A binder for this site has to deal with grease and charge at once. The surface is made mostly of beta strands, where leucines lie beside acidic side chains and an arginine. Covering the leucines pays, but a charged group that is stripped of water along with them needs a new partner.

The target is a nickel transport protein from Rhodobacterales, or possibly one domain of it: MKRLIALLTAAVVSSTAAVAHQLNVFAYVEDGTVVVESRFSNGNLPQLGEVSVLDAGGEALMLLPLQEDGTVRFPLDPVHADTGLLIEVRTGEGHDNYWILTPDDIARGSGS

The starting binder is an antibody Fv with heavy and light variable domains: VH: QVQLVQSGAELKKPGASVKLSCKASGYNFSLEYTSWVKQATGQGLEWIGEIAAQLGRTYYNEKFKGRATLTADKSTSTAYMELRSLRSEDSAVYFCARETVGYLLDIWGTGTTVTVSS VL: DIQMTQSPSSLSASVGDRVTITCKASDHIGTYLAWYQQKPGQAPRLLISGASSLQTGVPSRFSGSGTGKDYTLTISSLQPEDFATYYCQQTYDGSLTFGGGTKVEIK

This is the structural model for those sequences.
């Protein structure tokens, strides 16, 4: 958990010339399903990658292949609704990225 | 309790192959990446590649692509590295390590010494 | 690949000394940097992640700092068990590149 906070605050928002494009990661809940979407800042989709899903304590829950459309879908286990999930997308091209799926994000998707 | 146990030392002739093993315990091996790192005598650390056992997906340092092959057996929680066409420059200690989120090598095996001599 | 340059390659120091080791990245890597300690005949041990976050069980005399391209590992008061080689590693992308190492020796 604490190492993930360091990822969030200082380095992730830095754009550099060494990374020609940044991976944008977004996740939400739709009808009990977590949907993870990823796309490079230039609009292109990552062609290959993995999605790691962790609980709030940092324990690995899933390791899933990124789909050709830059997405991954998995069922939300309700046990995580009150604590959230960490979702990391690894493509190996420049800095990978993550999304913190918060209890508010989960509640928003479940109610909408 | 979390540990990686590596196979014993290997003595090989040039042109042979070697297959090293790395058995994980104390964590869910299939959901984590396992990396392999080379350290020649008196030298620094050089990443070889990694495997995501759940997916059977491998990534290699280009320097080792074509000679190193990473595999894993989820049922025994064991990662393997095979290095082919051995040369004297391949004499080194080879470590396996658990790679967690953020490319961190947080648990290391004890290393396997490979000696390649005529 | 992102190249990591460590300096010095070796240093001699006495118990109680303050030791500083530097690491420079060829590209901006933010705080995505780890430090490892390796004693002779042993595997490396992760000391610091995120440039400054000490791993559990690492003594408080170790500290890390830096962001962007320039990073520092400091040992505030060197102890006998700290004589080792130290490596930085960028944790920014999947190339997992290491610095060349800094050997800390007893004077």
């Amino acid at each position: 958990m604490k190492r993930l906070i360091a990822l969030l605050t200082a380095a992730v928002v830095s754009s550099t010339a060494a990374v020609a494009h940044q991976l944008n990661v977004f996740a939400y809940v739709e009808d009990g399903t977590v949907v993870v979407e990823s796309r490079f800042s230039n609009g292109n989709l990552p062609q290959l990658g993995e999605v790691s899903v962790l609980d709030a304590g940092g324990e690995a829950l899933m390791l899933l292949p990124l789909q050709e459309d830059g997405t991954v879908r998995f069922p939300l286990d309700p046990v995580h609704a009150d604590t959230g999930l960490l979702i990391e997308v690894r493509t190996g091209e420049g800095h990978d990225n993550y999304w913190i799926l918060t209890p508010d994000d989960i509640a928003r998707g479940s109610g909408s | 309790q979390v540990q990686l146990v590596q196979s014993g030392a290997e003595l090989k002739k040039p042109g042979a192959s070697v297959k090293l093993s790395c058995k994980a315990s104390g964590y869910n091996f299939s959901l984590e990446y396992t990396s392999w790192v080379k350290q020649a005598t008196g030298q620094g650390l050089e990443w070889i590649g990694e495997i995501a056992a759940q997916l059977g997906r491998t990534y290699y340092n280009e320097k080792f692509k074509g000679r190193a092959t990473l595999t894993a057996d989820k049922s025994t929680s064991t990662a393997y590295m095979e290095l082919r066409s051995l040369r004297s420059e391949d004499s080194a200690v080879y470590f396996c390590a658990r790679e967690t989120v953020g490319y961190l090598l947080d648990i290391w095996g004890t290393g396997t010494t490979v000696t390649v001599s005529s | 690949d992102i190249q990591m340059t460590q300096s010095p390659s070796s240093l001699s120091a006495s118990v109680g000394d303050r030791v500083t080791i530097t690491c420079k990245a060829s590209d901006h890597i933010g705080t995505y940097l780890a430090w490892y300690q390796q004693k002779p005949g042993q595997a490396p041990r992760l000391l610091i992640s995120g440039a400054s976050s000490l791993q559990t069980g690492v003594p408080s005399r170790f500290s890390g700092s830096g962001t962007g391209k320039d990073y520092t590992l400091t040992i505030s008061s060197l102890q006998p068990e700290d004589f080792a080689t130290y490596y930085c590693q960028q944790t920014y992308d999947g190339s997992l590149t290491f610095g060349g190492g800094t050997k800390v020796e007893i004077k």

Residues are numbered sequentially along each chain, without a standard antibody scheme. All the structures and binding outcomes here are computational estimates, and none has been measured.

At the outset, the heavy chain makes most of the contacts. Heavy Leu31 and Leu55 cover a largely nonpolar stretch of the target from Ala60 to Pro65. Heavy Tyr33, Arg57 and Tyr59 surround target Glu50, while heavy Glu50 and Glu99 form salt bridges with target Arg90. Each variant is made from the best design so far and compared with it.

The first variant is light Tyr32Lys, in CDR-L1, where the tyrosine only grazes target Ala11 and Tyr98. The mutation is expected to enhance affinity. The pose shifts, bringing the lysine into slight contact with target Asp96. Heavy Tyr103 trades its hydrogen bond to that aspartate for one to the backbone of target Gly94, and light Asp93 eases away from the same glycine. A positive charge probably suits this acidic spot better than an underused ring, though the new pose may also contribute. Lys32 is carried forward.

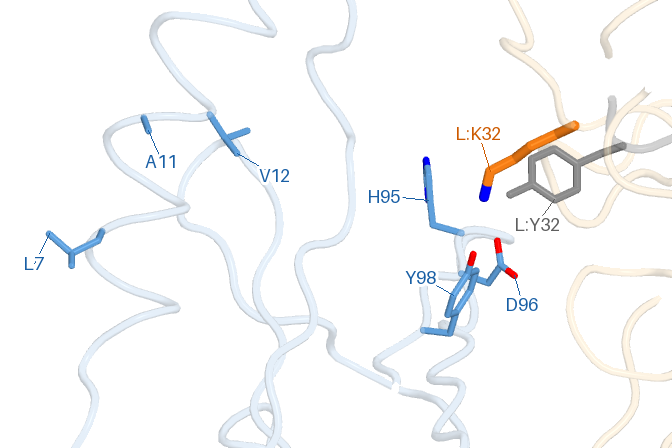
Light Tyr32Lys near target Ala11, Asp96 and Tyr98, with the old side chain in gray, the new one in orange and target residues in blue. These views use one predicted model apiece and draw its polar contacts as dashes; some don't hold up in repeat predictions, and the text doesn't count them.

Next comes heavy Glu32Leu, in CDR-H1, where the glutamate rests against target Ala60. This variant is predicted to bind more weakly. Leucine keeps the alanine contact, while the backbone of heavy Thr100 loses a hydrogen bond to target Arg90. A nonpolar side chain looks like a natural match for alanine, but so small a partner may offer little extra surface to bury.

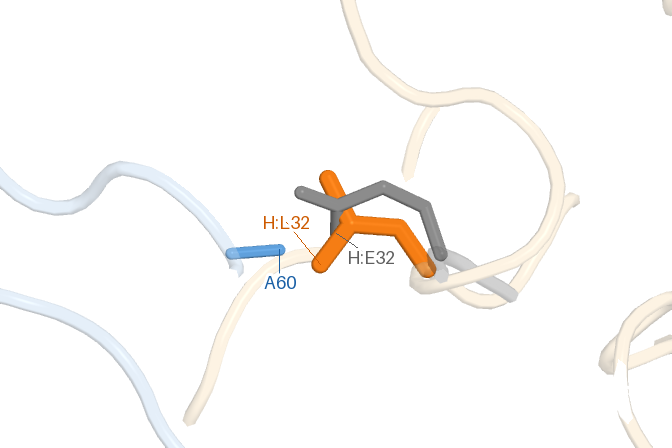
Heavy Glu32Leu beside target Ala60.

Heavy Asn28Thr + light Asp93Thr alters both chains. The asparagine, in CDR-H1, has no lasting contact with the target, and the aspartate, in CDR-L3, just brushes target Gly94. By the model, the variant is far less likely to bind. It cannot be placed reliably on the target, so there are no new contacts to read. The sparse old contacts do not explain the drop, and either mutation or both could be responsible.

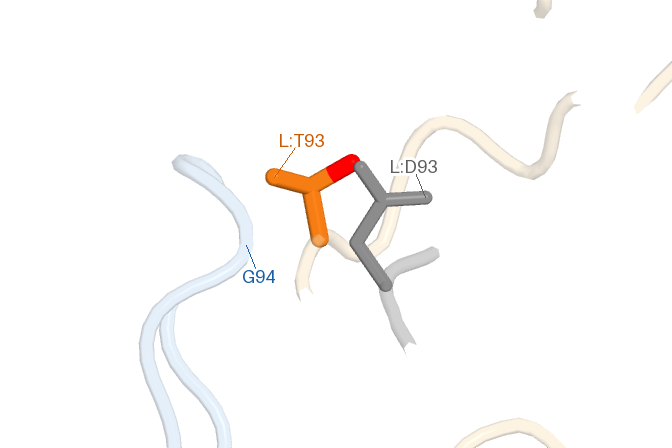
Light Asp93Thr with target Gly94.

In CDR-H2, heavy Gln54Glu replaces an amide that lies against target Leu63. The change is expected to hurt. Glutamate has nearly the same shape and keeps the contact. A charge beside a leucine could carry a desolvation cost, the price of shedding water, but the contacts themselves show no cause.

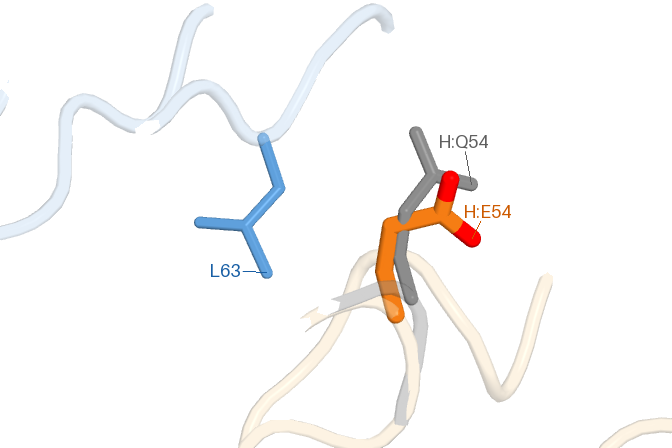
Heavy Gln54Glu beside target Leu63.

Heavy Ala52Leu enlarges a residue in the same loop that only just reaches target Leu63. It is expected to reduce affinity sharply, and the model finds no convincing arrangement for the complex. One plausible reading is that leucine crowds the neighbors that engage target Glu50 and Leu63. A faint contact does not necessarily mean there is room to grow.

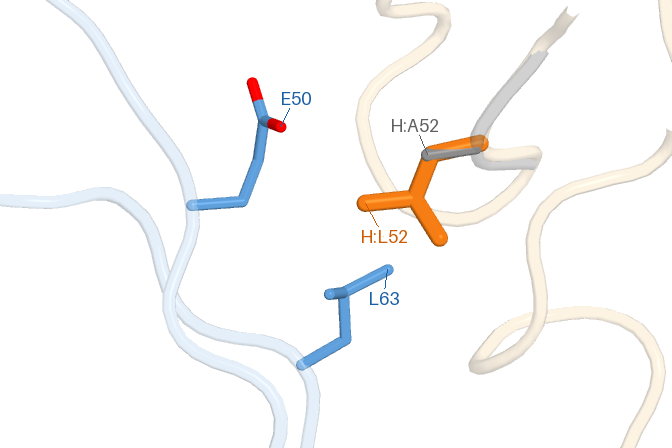
Heavy Ala52Leu with target Glu50 and Leu63, the variant overlaid on the earlier design's pose.

Heavy Glu32Leu + Gln54Glu combines the mutations at the residues touching target Ala60 and Leu63. Predicted affinity is about unchanged, and both contacts persist. Since each mutation alone is unfavorable, their effects evidently do not add. Together they preserve the binder's net charge, which might matter, but the result mainly warns against firm explanations for either single mutation. Neither is kept.

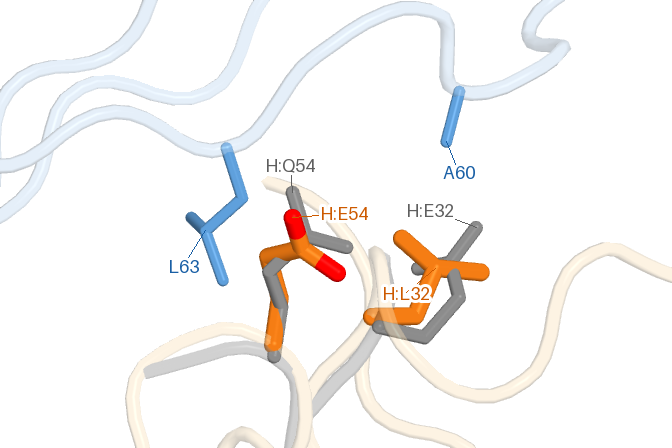
Heavy Glu32Leu + Gln54Glu with target Ala60 and Leu63.

Heavy Arg57Leu changes a CDR-H2 residue that lies along target Glu50 and forms a salt bridge with it. Much weaker binding is predicted. Leucine still touches the glutamate but cannot balance its charge. Farther away, heavy Tyr103 and light Gly94 lose their hydrogen bonds to the backbone of target Gly94, although light Asp93 settles against that residue. Because the side chain stays in contact while the salt bridge disappears, the arginine's charge is probably what matters here.

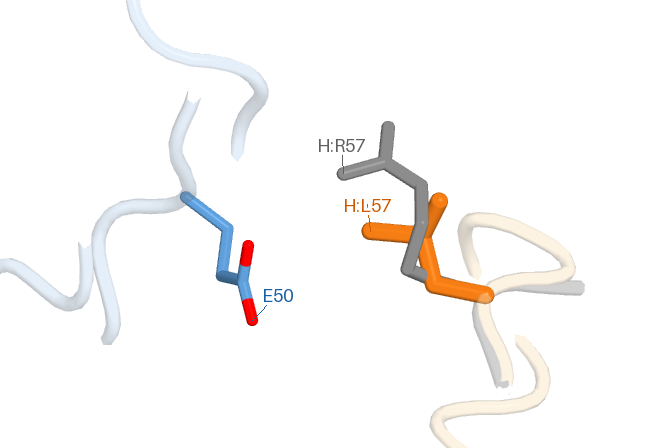
Heavy Arg57Leu with target Glu50, the earlier binder overlaid on the new pose.

Heavy Ser30Asp + Gly56Asp adds negative charge to CDR-H1 and CDR-H2. The serine skims target Leu63, and the glycine makes no consistent contact. This variant is predicted to bind more tightly. Asp30 still only skims the leucine and Asp56 finds no steady partner, so direct contacts do not account for the gain. Loop shape or longer-range electrostatics may be involved, and neither mutation can be credited alone. Both join light Lys32 in the best design so far.

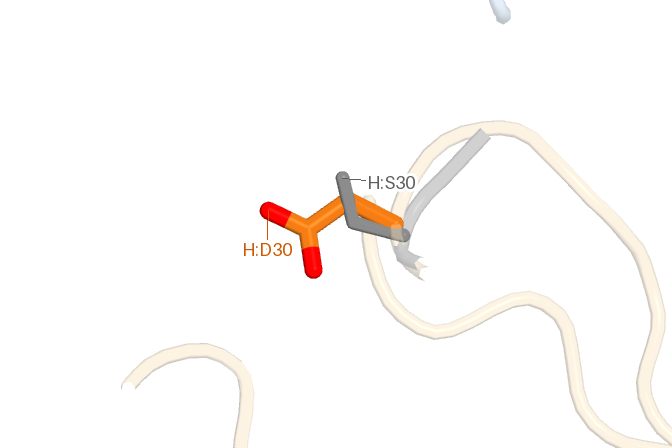
Heavy Ser30Asp, with no target residue near enough to be drawn.

Light Gly94His puts a side chain on a CDR-L3 residue whose backbone hydrogen-bonds to that of target Gly94. The model makes this variant less likely to bind. Histidine bonds to target Asp96 instead, while light Lys32 loses the salt bridge it now has with that aspartate, and heavy Tyr103 loses its bond to target Gly94. Elsewhere, heavy Glu32, Tyr33 and Gln54 gain contacts with target Ala60, Glu50 and Leu63, respectively. The histidine seems to displace a better arrangement, one that the small, flexible glycine allows.

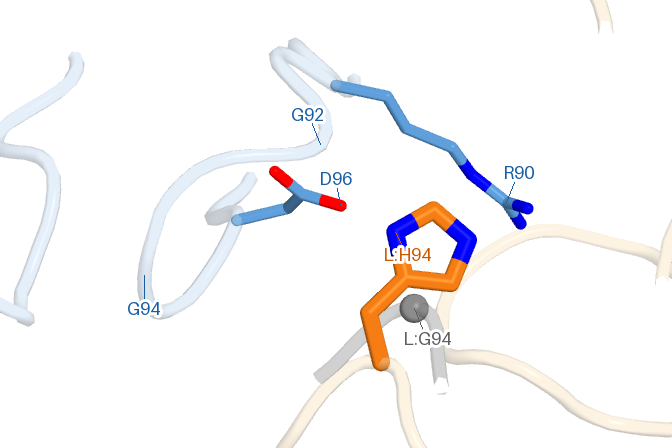
Light Gly94His among target Arg90, Gly92, Gly94 and Asp96.

The next variant is heavy Tyr59Trp + Gly102Asp. Tyr59, in CDR-H2, hydrogen-bonds to target Glu50 and lies against both it and target Gly92. Gly102, in CDR-H3, bonds through its backbone to target Glu88. The pair is expected to hurt badly. Tryptophan touches target Glu50 without the hydrogen bond, and Asp102 puts a negative charge close to target Glu88. Heavy Arg57 fits less closely against target Glu50, and heavy Val101 leaves target Leu54 and Leu86 for Arg90. Both the missing hydroxyl and the repulsion are plausible causes, and this variant cannot separate them.

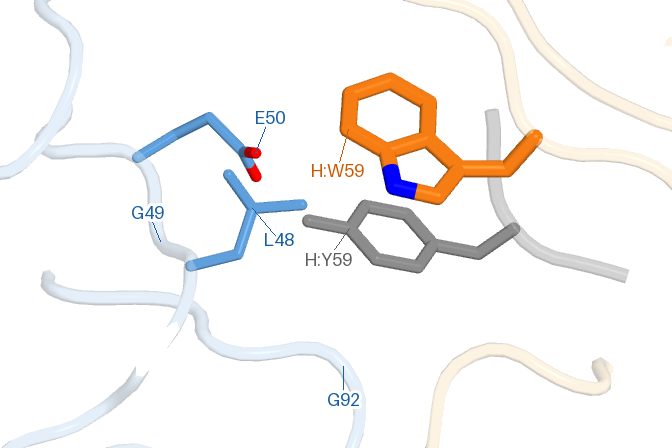
Heavy Tyr59Trp with target Leu48, Gly49, Glu50 and Gly92.

Heavy Tyr33Asp replaces a CDR-H1 tyrosine that hydrogen-bonds to target Glu50 while its ring sits against target Leu63 and Arg90. A large loss of affinity is expected. The binder adopts a different pose, with the aspartate near the like charge of target Asp96. Aspartate has no ring to cover the leucine and cannot ordinarily donate a hydrogen bond to glutamate, so the original pose has probably lost an anchor.

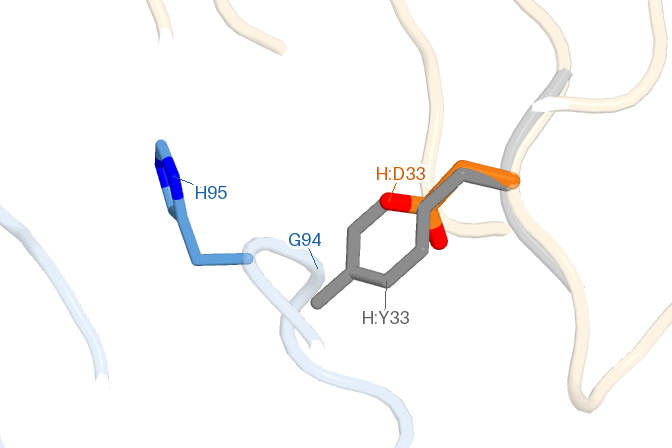
Heavy Tyr33Asp with target Gly94 and His95, the earlier binder overlaid on the new pose.

Heavy Tyr33Pro + light Tyr92Asn changes that same tyrosine, set among target Glu50, Leu63 and Arg90, along with a CDR-L3 tyrosine that lightly touches target Asp96. This variant is much less likely to bind, by the model, and no dependable pose emerges. Proline lacks both the aromatic ring and the hydroxyl, and it constrains the backbone. Losing heavy Tyr33 could be enough, given the previous variant, but the light mutation may contribute.

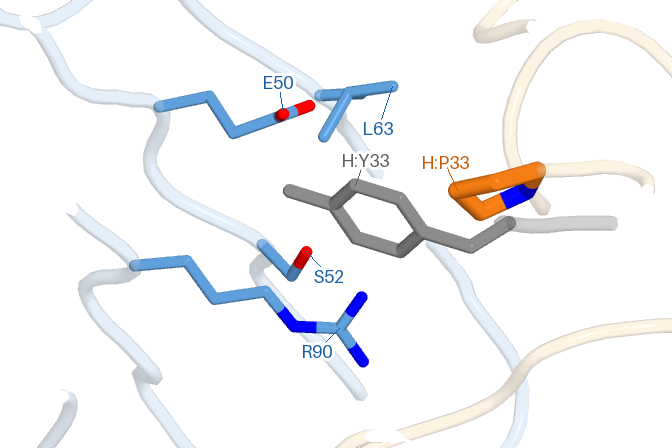
Heavy Tyr33Pro with target Glu50, Ser52, Leu63 and Arg90.

With heavy Tyr59Arg + Thr100Ile, the residues replaced are the tyrosine at target Glu50 and Gly92 and a CDR-H3 threonine whose backbone bonds to target Arg90. The combination is expected to reduce affinity. Arg59 forms a salt bridge with target Glu50 but also approaches the positive charge of target Arg90, and Ile100 holds no steady contact. Heavy Val101 loses target Leu86, and light Lys32 loses its bridge to target Asp96. Repulsion and a disturbed CDR-H3 may together outweigh the new salt bridge.

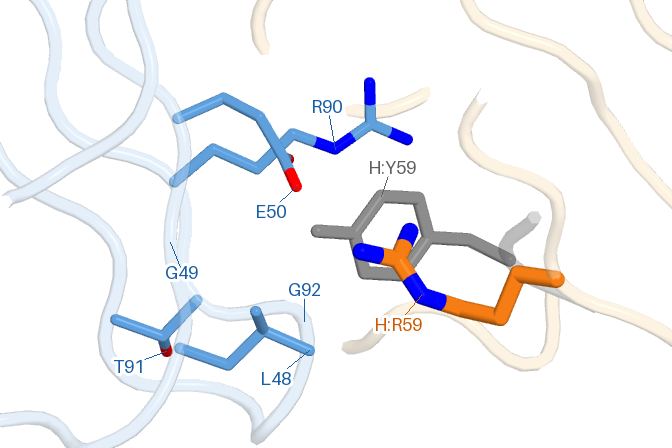
Heavy Tyr59Arg with target Leu48, Gly49, Glu50, Arg90, Thr91 and Gly92.

Heavy Glu32Leu returns, now in the design carrying heavy Asp30 and Asp56, where the glutamate makes only glancing contact with target Ala60. It is expected neither to help nor to hurt appreciably. Leucine sits more snugly on the alanine, apparently to little benefit. Its effect seems to depend on the surrounding sequence, but none of the variants containing it improves the prediction, and Glu32 stays.

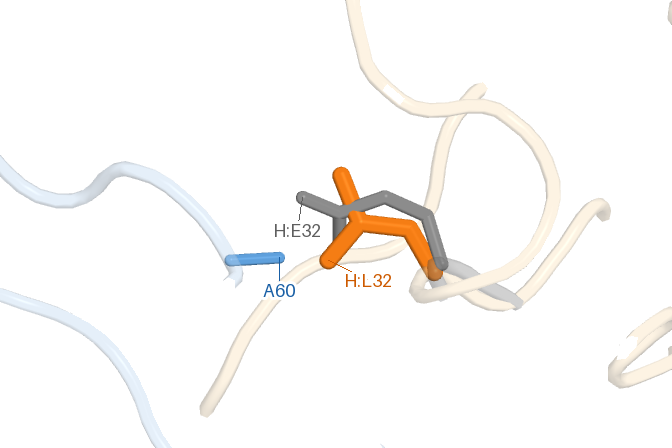
Heavy Glu32Leu next to target Ala60.

Heavy Tyr59Asp + light Tyr92Glu swaps tyrosines for acids. The heavy one engages target Glu50 and Gly92, and the light one grazes target Asp96. The variant is predicted to bind far more weakly. Asp59 no longer holds on to the target, while Glu92 remains at the edge of target Asp96. Heavy Leu55 loses target Pro65, and heavy Arg57 and Tyr103 lose their hydrogen bonds to the backbones of target Gly49 and Gly94, though heavy Glu32 moves closer to target Ala60. Each new acid replaces a residue facing an acid on the target, so either or both may be unwelcome.

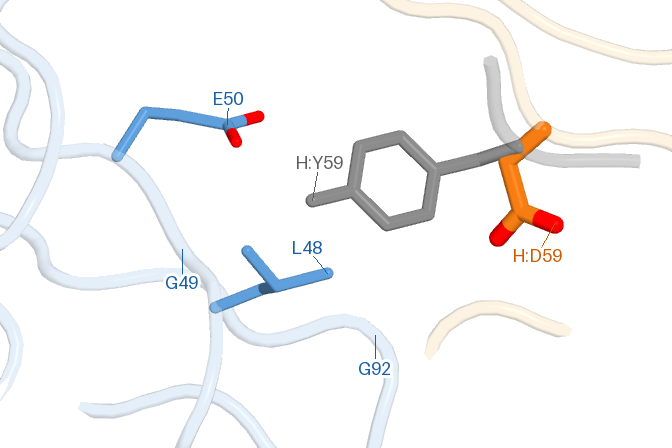
Heavy Tyr59Asp with target Leu48, Gly49, Glu50 and Gly92.

Heavy Glu99Asp shortens a CDR-H3 side chain that forms a salt bridge with target Arg90. Affinity is expected to stay much the same. Aspartate keeps the bridge, perhaps because the long arginine can accommodate a shorter partner. With no clear gain, Glu99 is retained.

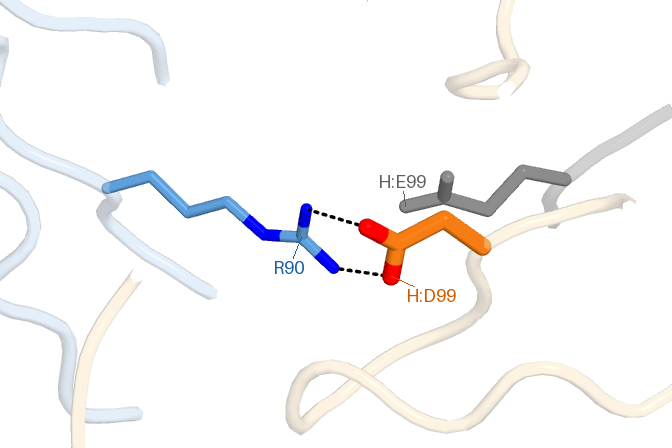
Heavy Glu99Asp with target Arg90.

The best design overall carries light Tyr32Lys and heavy Ser30Asp + Gly56Asp. It is predicted to bind much more tightly than the starting antibody, although confidence in its modelled interface is only moderate.

Its sequence is: VH: QVQLVQSGAELKKPGASVKLSCKASGYNFDLEYTSWVKQATGQGLEWIGEIAAQLDRTYYNEKFKGRATLTADKSTSTAYMELRSLRSEDSAVYFCARETVGYLLDIWGTGTTVTVSS VL: DIQMTQSPSSLSASVGDRVTITCKASDHIGTKLAWYQQKPGQAPRLLISGASSLQTGVPSRFSGSGTGKDYTLTISSLQPEDFATYYCQQTYDGSLTFGGGTKVEIK

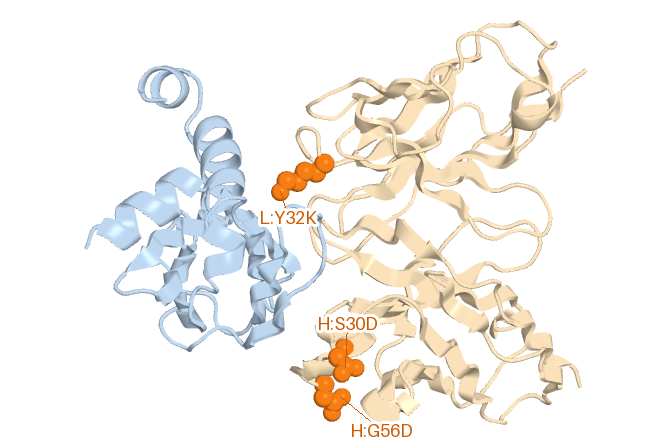
The whole final complex, with the target in pale blue, the binder in pale orange and the side chains that differ from the start as orange spheres.

For this target, the predictions favor a binder that gives each charged group a suitable partner. Target Glu50 is best met by arginine at heavy 57 and tyrosines at heavy 33 and 59, though Tyr59 is only ever changed alongside another residue. Target Arg90 pairs with acids at heavy 50 and 99, and either length works at 99. Target Asp96 suits lysine at light 32, with heavy Tyr103 alongside. Heavy Leu31, Leu55 and Val101 cover the target's leucines in the final model, but are never varied. The aspartates at heavy 30 and 56 are favored as a pair, for reasons the contacts do not reveal.

The predictions also favor keeping alanine at heavy 52 and the glycines at light 94 and, less certainly, heavy 102, whose backbones bond to the target. They argue against removing the ring at heavy 33 or the charge at heavy 57, placing acids opposite the target's acids, and accepting a new contact that displaces established ones.